User: The target is an acetyltransferase (GNAT) family protein from Sedimentibacter.

Target sequence: MEISIDLKNGYKVKTMHEKDNINQVYGLCKRCSDYYLLHDGTYPDYEDAVEIFTSLPPNNTYEDKFVVGIFSAENELSGLIEVVKNYPEPDSWIIGLMFIDPEKRKNGLGRMSHDAVKNLAINSGAKMLRLGAVEENTNGVMFWSSLGYKKVKEAKRDYKKKTHNLYTMVMDL

Starting binder: LPRDPDDFTEEVFLELRGQVQTPAAKQYLTEAYEAFLAAKTRGEKQRTLRQFIAVFTWGLRHQHLLEEEN

Co-folded model of the target and the binder:
């Protein structure tokens, strides 16, 4: 799926591809090291960036997967959203990962970027958005709740060097 | 992580499966490994290995999404 959506603040949400964008994405991962330290207890490495593009749930194909970058008017990669369509079931879309450069987290960029993906999902016939949020990421949980996501499940899960209470959160579309 | 089918032994499979947490994730990896064992050509061995690695890395990154638990 190829996407290019202009946001009102001059930013763009555009599809990325590993071959074209891996170096920009790795740079972004490093600037978002707070995300990785909180979730994994480690700093991101190059393989963390590669896995954003290459990991795939069972029973899906890469036709279901896209990664969009959040680009400034100066074409600086400022965030990303990883999406898999039809997971775990038809008409459900999952956000596997979303983060924004800490220096760019202002003026509703997260909401605007998410809403671009939400509108795409609605227009594609999706009935639900789904994601996981760890309890320790209180700002993330509050962000998703403010967008209309509801916690439907929680479970204890290990992430590299950390253990989390993980919420499954959903939004009916 | 193995890139060459010749390095993807049962011992490696068991180690990797042990790193995912849910019965559903372990089952998906077992099924992917069985597809690798059934593959007859090097090209099919390579394709099934890549599929195993994709599911494994998804499972590690997204433990909550490969689940049958309440």
């Amino acid at each position: 799926m190829e996407i290019s959506i202009d946001l009102k603040n001059g930013y763009k949400v555009k599809t990325m591809h590993e071959k074209d964008n891996i170096n920009q994405v790795y740079g972004l991962c490093k600037r978002c090291s707070d995300y990785y330290l909180l979730h994994d207890g480690t700093y991101p490495d190059y393989e963390d960036a590669v896995e954003i593009f290459t990991s795939l749930p069972p029973n899906n194909t890469y036709e279901d997967k896209f990664v969009v970058g959040i680009f400034s008017a100066e074409n600086e990669l400022s965030g990303l959203i990883e999406v898999v369509k039809n997971y775990p079931e038809p008409d459900s879309w999952i956000i596997g990962l979303m983060f924004i450069d800490p220096e760019k987290r202002k003026n509703g960029l997260g909401r605007m970027s998410h809403d671009a993906v939400k509108n795409l999902a609605i227009n594609s016939g999706a009935k639900m958005l789904r994601l996981g949020a760890v309890e320790e990421n209180t700002n993330g949980v509050m962000f998703w709740s403010s967008l209309g996501y509801k916690k439907v499940k929680e479970a204890k899960r290990d992430y590299k060097k950390k253990t989390h209470n993980l919420y499954t959160m959903v939004m009916d579309l | 992580l193995p890139r060459d089918p010749d390095d993807f032994t049962e011992e490696v499979f068991l180690e990797l499966r042990g790193q995912v947490q849910t019965p559903a994730a372990k089952q998906y990896l077992t099924e992917a490994y069985e597809a690798f064992l059934a593959a007859k050509t090097r090209g099919e061995k390579q394709r099934t290995l890549r599929q195993f690695i994709a599911v494994f890395t998804w499972g590690l990154r997204h433990q909550h999404l490969l689940e049958e638990e309440n």

Expert: All structures and changes in binding here are predictions, not measurements.

User: Round 1 makes Tyr28→Arg and Ala54→Leu in the binder. Tyr28 rests against target Pro58, and Ala54 shares a backbone hydrogen bond with target Leu56. What happens?

Expert: This is expected to be a far weaker binder, so the starting design remains the current lead. No reliable bound arrangement emerges, leaving no contacts to show which mutation is responsible.

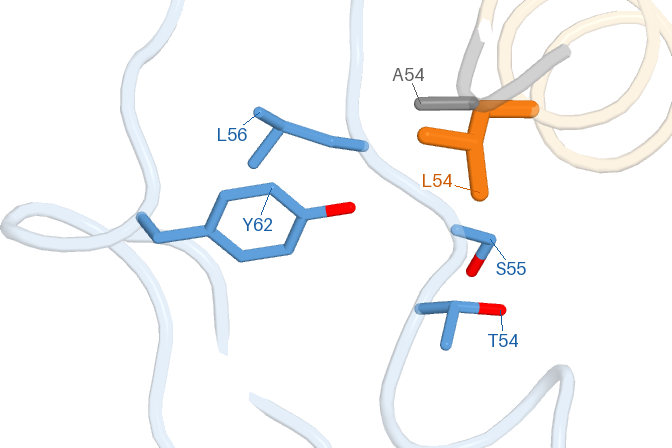
Ala54→Leu near target Ser55 and Leu56, with the old side chain gray, the new one orange and target residues blue. Throughout, dashed lines are the polar contacts of just the one model drawn; the discussion ignores those that don't recur across predictions.

User: Round 2 tries Arg61→Phe and Leu65→Trp. Arg61 forms a salt bridge with target Glu82 and hydrogen bonds with Glu51 and Ser55; Leu65 contacts target Tyr87 and Ile94.

Expert: A weaker binder is expected, and neither is kept. Phe61 meets target Leu97, while Trp65 only grazes Tyr87. Losing the polar bonds and the leucine's fit may both cost something.

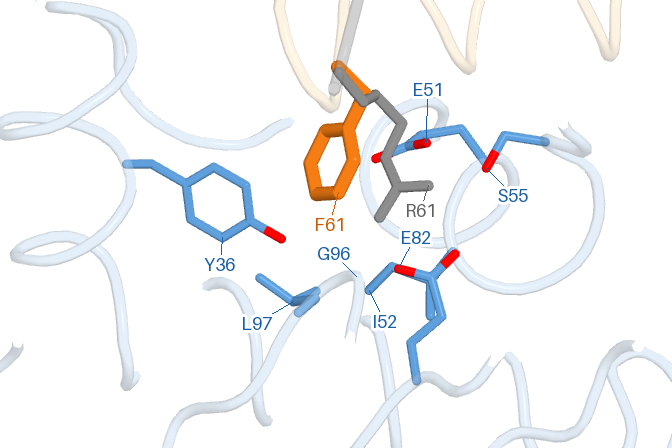
Arg61→Phe among target Glu51, Ser55, Glu82 and Leu97.

User: Round 3 pairs Gln51→Arg with Glu67→Lys. Gln51 has no steady partner, and Glu67 forms salt bridges with target Lys153 and Arg157.

Expert: The variant is expected to be a stronger binder and becomes the current lead. Lys67 lies against target Pro88 and pairs with Glu89, while Arg51 brushes the target's Pro58 loop. Binder Leu60 and Arg61 now reach target Tyr159. The charge reversal may resettle the binder's tail, though neither mutation is tested alone.

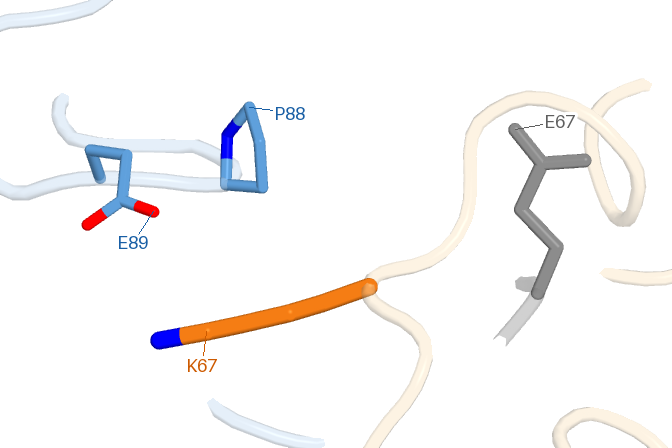
Glu67→Lys beside target Pro88 and Glu89, with the old binder laid onto the new pose.

User: What about Gln21→Tyr and Leu66→Ile in round 4? Gln21 hydrogen-bonds to target Asp158, and Leu66 touches target Pro58 and Tyr87.

Expert: Expected binding is about the same, so the current lead stays. Tyr21 bonds to the backbone of Asp158. Ile66 keeps a backbone bond to Tyr87 but loses the packing, and binder Trp58 gains a bond to Tyr87. The trades may cancel.

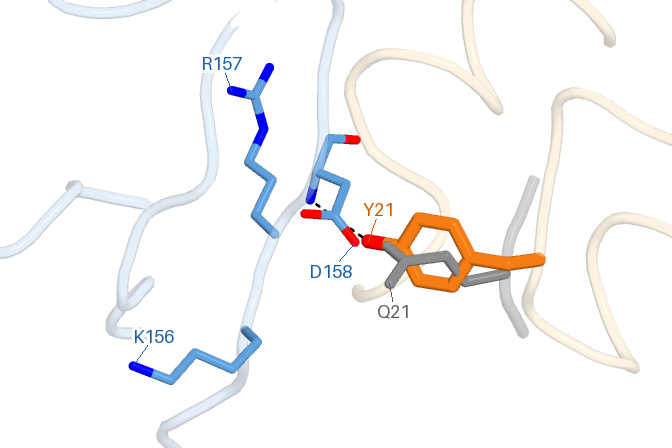
Gln21→Tyr near target Lys156, Arg157 and Asp158.

User: Round 5 brings Leu60→Tyr and His62→Phe. Leu60 sits against target Tyr159, and His62 against target Gly96.

Expert: The pair is expected to make a much weaker binder and is dropped. The complex cannot be placed with confidence. The larger rings might crowd the interface, but there are no contacts to confirm it.

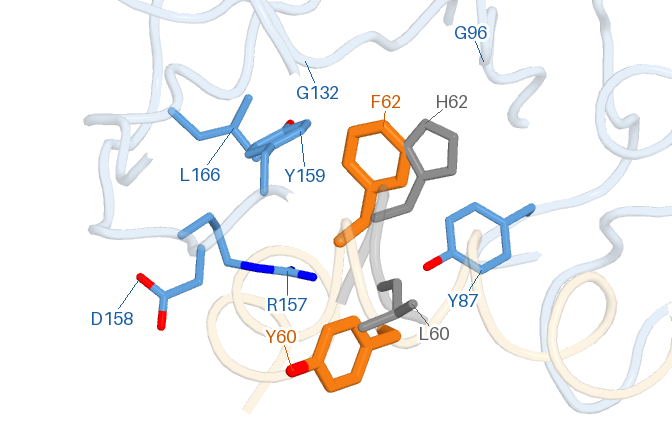
Leu60→Tyr and His62→Phe amid target Tyr87, Gly96 and Tyr159.

User: Round 6 tests Thr57→Arg and Leu66→Trp. Thr57 touches target Glu51, while Leu66 lies against target Pro58 and Tyr87.

Expert: Neither a stronger nor a weaker binder is expected, and the current lead holds. Arg57 adds a salt bridge to target Glu47, and Trp66 keeps the leucine's partners. Salt bridges compete with water, which may explain why the addition yields so little.

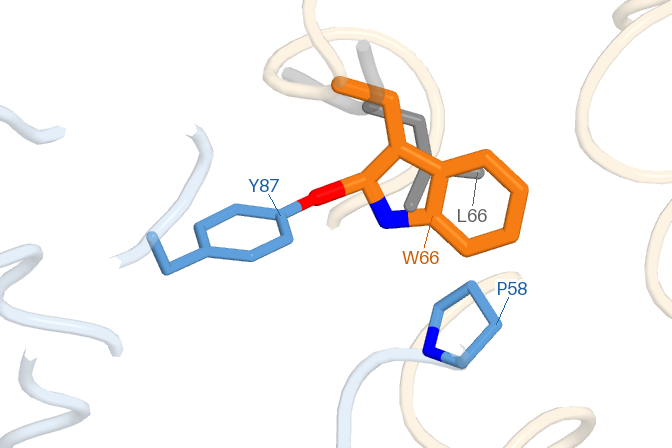
Leu66→Trp beside target Pro58 and Tyr87.

User: In round 7, Gln21→Tyr comes with His62→Ile. The old residues touch target Asp158 and Gly96, respectively.

Expert: This is expected to bind about equally well and is not carried forward. Tyr21 only skims target Lys156 and Asp158, and Ile62 leans on target Tyr87. The tail loses some packing, perhaps offset by new hydrogen bonds, including one from binder Tyr28 to target Asn59.

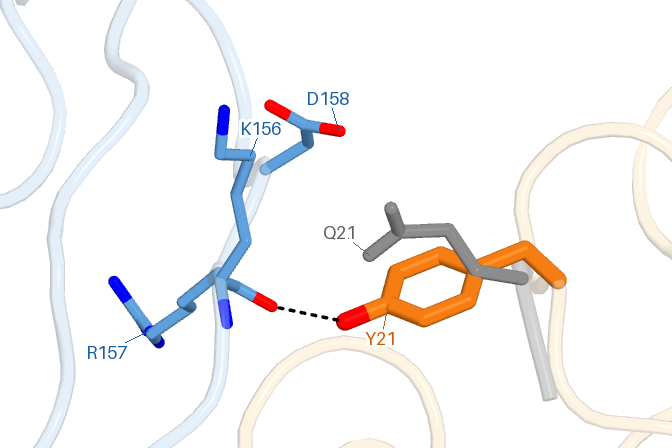
Gln21→Tyr alongside target Lys156, Arg157 and Asp158.

User: Round 8 combines Tyr28→Arg and Thr57→Lys. Tyr28 contacts target Pro58, and Thr57 target Glu51. How does it fare?

Expert: It is expected to be a far weaker binder, so both are discarded. Arg28 still touches Pro58 and Lys57 pairs with target Glu47, but binder Leu60 and Arg61 leave target Tyr159. Since a positive charge at 57 is tolerated in round 6, suspicion falls on losing the tyrosine, whose ring suits a proline surface.

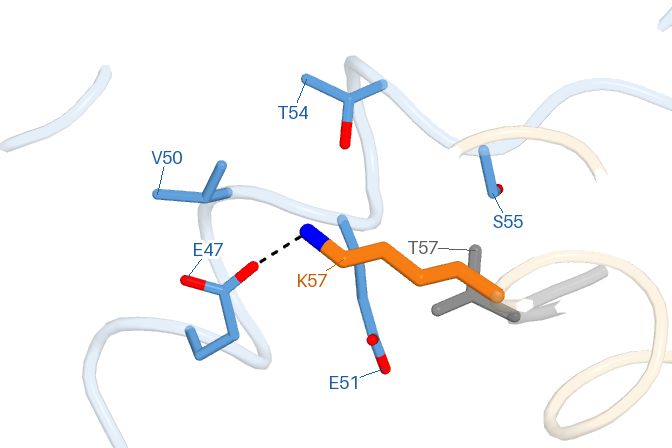
Thr57→Lys near target Glu47, Glu51 and Ser55.

User: Round 9 makes Gln21→Arg and Leu66→Phe. Gln21 bonds to target Asp158, and Leu66 meets target Pro58 and Tyr87.

Expert: Little change in binding is expected, and the current lead stands. Arg21 forms a salt bridge with Asp158, and Phe66 keeps only Pro58. Binder His64 loses contact with target Ala155 through Arg157, possibly cancelling any gain.

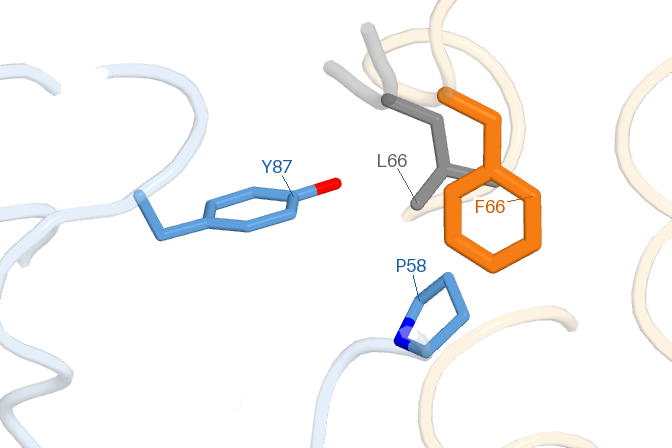
Leu66→Phe next to target Pro58 and Tyr87.

User: Round 10 tries Gly59→Leu and Arg61→Lys. Gly59 has no lasting contact; Arg61 pairs with target Glu82, touches Tyr159 and bonds through its backbone to Arg157.

Expert: A stronger binder is expected, making this the current lead. Leu59 settles against target Pro58, while Lys61 keeps Arg157 and Tyr159 but gives up Glu82. Binder Tyr28 gains a bond to target Asn59, although the tail loses some packing. Covering the proline with a nonpolar side chain plausibly helps, but the two mutations' effects cannot be separated.

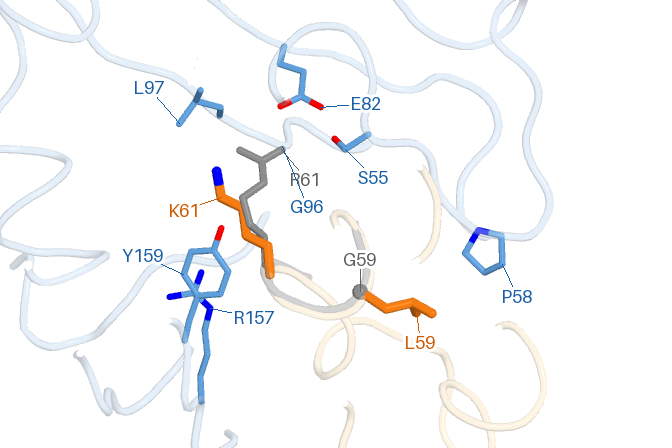
Gly59→Leu and Arg61→Lys with target Pro58, Glu82, Arg157 and Tyr159.

User: What of Arg51→Met and Leu65→Pro in round 11? Arg51 now bonds to the backbone of target Pro58 and Asn60, and Leu65 rests on target Gly132 and Thr168.

Expert: The result is expected to be a weaker binder and is set aside. The binder shifts, with Met51 on target Leu56 and Pro65 on target Arg157, and binder Leu60 leaves target Tyr159. Methionine cannot replace arginine's hydrogen bonds, and proline restricts the backbone, so either could contribute.

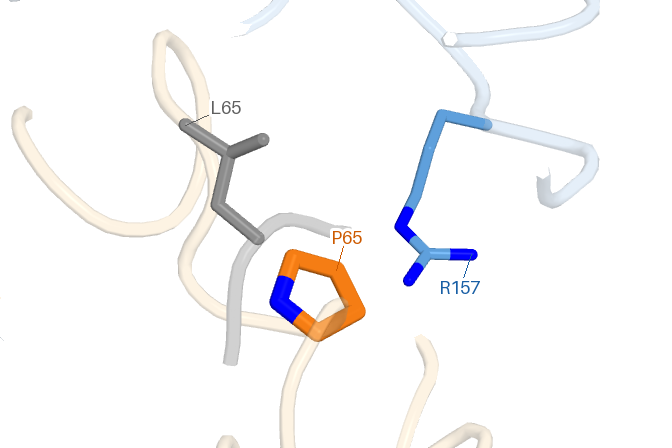
Leu65→Pro by target Arg157, with the old binder laid onto the new pose.

User: Round 12 pairs Thr57→Gln with Leu66→Arg. Thr57 touches target Glu51, and the backbone of Leu66 bonds to target Lys153.

Expert: This design is expected to be a stronger binder and takes over as the current lead. Gln57 hydrogen-bonds to target Glu47, Arg66 retains the backbone bond, and binder Gln21 gains bonds to the backbone of target Lys156 and Asp158. Glutamine's longer reach may help, though Arg66 could also contribute.

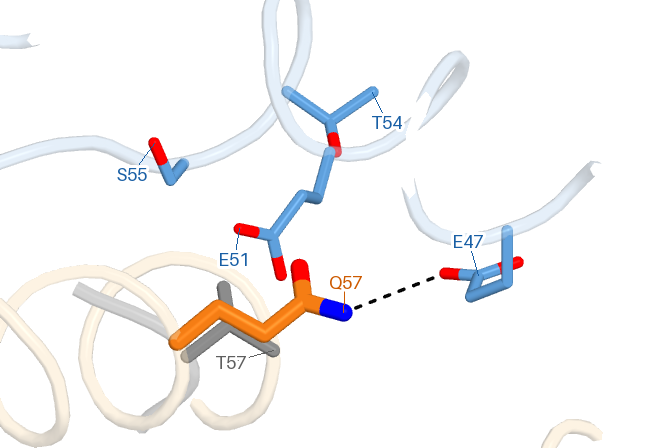
Thr57→Gln among target Glu47, Glu51 and Thr54.

User: Round 13 makes Ala54→Met and Trp58→Val. Both old residues contact target Ser55 and Leu56, and Trp58 also reaches target Pro57, Val84, Tyr87 and Ile94.

Expert: A far weaker binder is expected, so the current lead is retained. No dependable pose is found. Valine probably cannot fill the tryptophan's largely nonpolar site, and methionine may crowd the close backbone approach at 54, as leucine might in round 1.

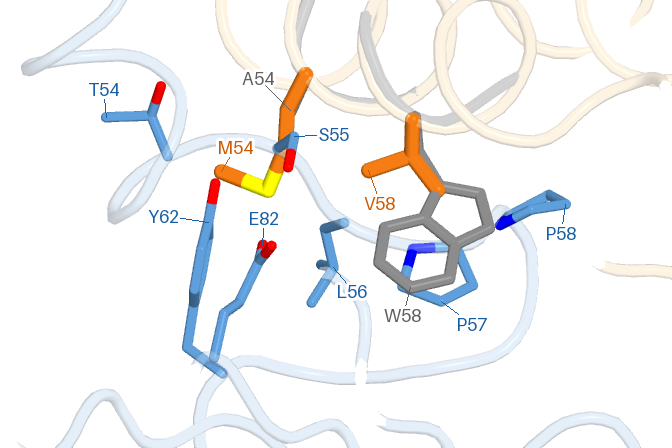
Ala54→Met and Trp58→Val near target Ser55, Leu56 and Pro57, with the variant laid onto the earlier design's pose.

User: Round 14 tests Tyr28→Arg and Lys61→Arg. Tyr28 contacts target Pro58 and Asn59; Lys61 now pairs with target Glu51, besides meeting Arg157 and Tyr159.

Expert: This is expected to be a much weaker binder, and neither stays. Arg28 keeps Pro58 but not Asn59. Arg61 pairs with target Glu51 and Glu82, yet leaves Arg157 and Tyr159 and nears the target's positive Lys65. Earlier leads carry Arg61, so Arg28 seems the likelier cause.

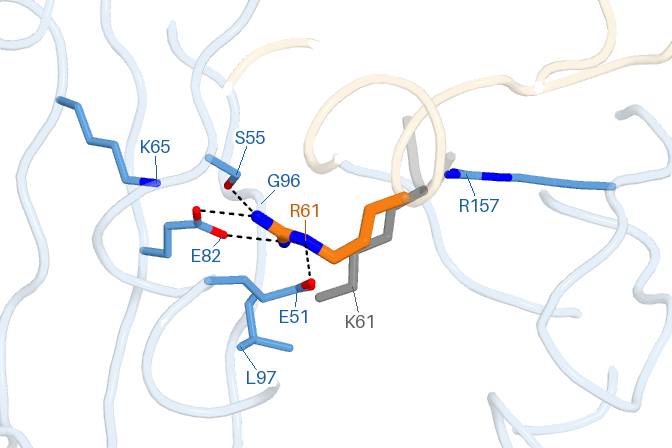
Lys61→Arg amid target Glu51, Ser55, Lys65 and Glu82.

User: Round 15 joins Tyr28→Arg to Leu60→Ile. Tyr28 meets target Pro58 and Asn59, and Leu60 target Tyr159.

Expert: Again the expectation is a far weaker binder, leaving the current lead in place. Ile60 still touches Tyr159 and Arg28 still touches Pro58, but the Asn59 bond and binder Gln21's hydrogen bonds disappear. Every pairing with Arg28 fares badly, which implicates it without isolating it.

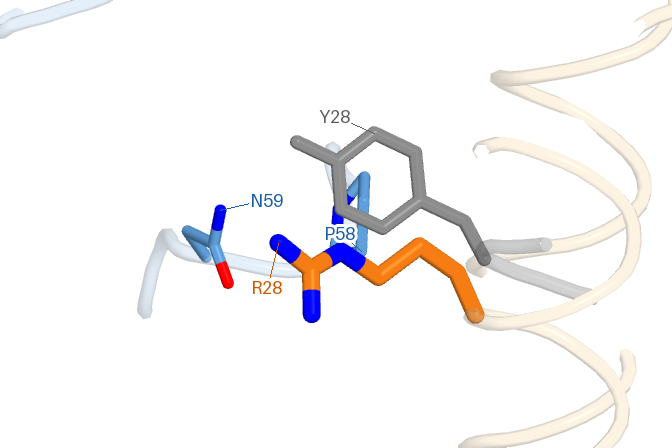
Tyr28→Arg beside target Pro58 and Asn59.

User: Round 16 tries Gln21→Lys and Lys61→Gln. Gln21 bonds to the backbone of target Lys156 and Asp158, while Lys61 engages target Glu51, Arg157 and Tyr159.

Expert: The variant is expected to be a much weaker binder and is not adopted. Lys21 forms a salt bridge with Asp158, but Gln61 merely grazes target Glu51 and Ser55, and binder Leu60 and His64 lose contacts. Position 21 tolerates arginine in round 9, so removing the charge at 61 is the more plausible cause.

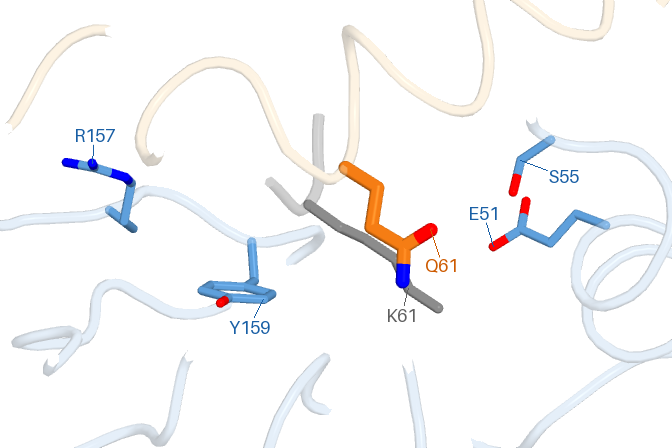
Lys61→Gln near target Glu51, Ser55, Arg157 and Tyr159.

User: Which design comes out best?

Expert: The lead from round 12, which is expected to be a far stronger binder than the start. It carries Gln51→Arg, Thr57→Gln, Gly59→Leu, Arg61→Lys, Leu66→Arg and Glu67→Lys.

Final sequence: LPRDPDDFTEEVFLELRGQVQTPAAKQYLTEAYEAFLAAKTRGEKQRTLRRFIAVFQWLLKHQHLRKEEN

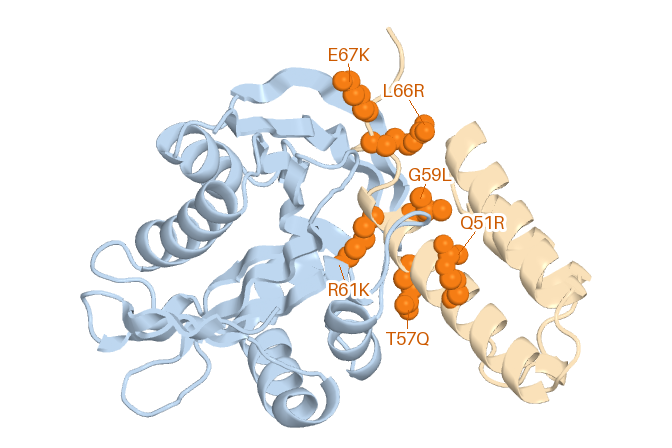
The final complex, with the target pale blue, the binder pale orange and side chains that differ from the start as orange spheres.

User: What does this target want from a binder?

Expert: The predictions favor a nonpolar core on the binder's third helix: a large aromatic Trp58 against target Val84, Tyr87 and Ile94, a small Ala54 beside target Leu56, and Leu60 on target Tyr159. Binder Tyr28, Val55 and Leu59 cover target Pro58, while the tail's Leu65 fits against target Ile94, Leu131 and Leu166.

Around that core, they favor polar partners for the target's acids: Gln57 for Glu47, Lys61 for Glu51 and Lys67 for Glu89. Binder Gln21, Arg51 and His64 bond to the target's backbone, and positions 21 and 66 accept varied side chains.

They disfavor arginine at binder position 28, an uncharged residue at 61, tryptophan or proline at 65, shrinking 58 while enlarging 54, and larger rings at 60 and 62 together. Because the mutations all come in pairs, each single-position preference remains an inference.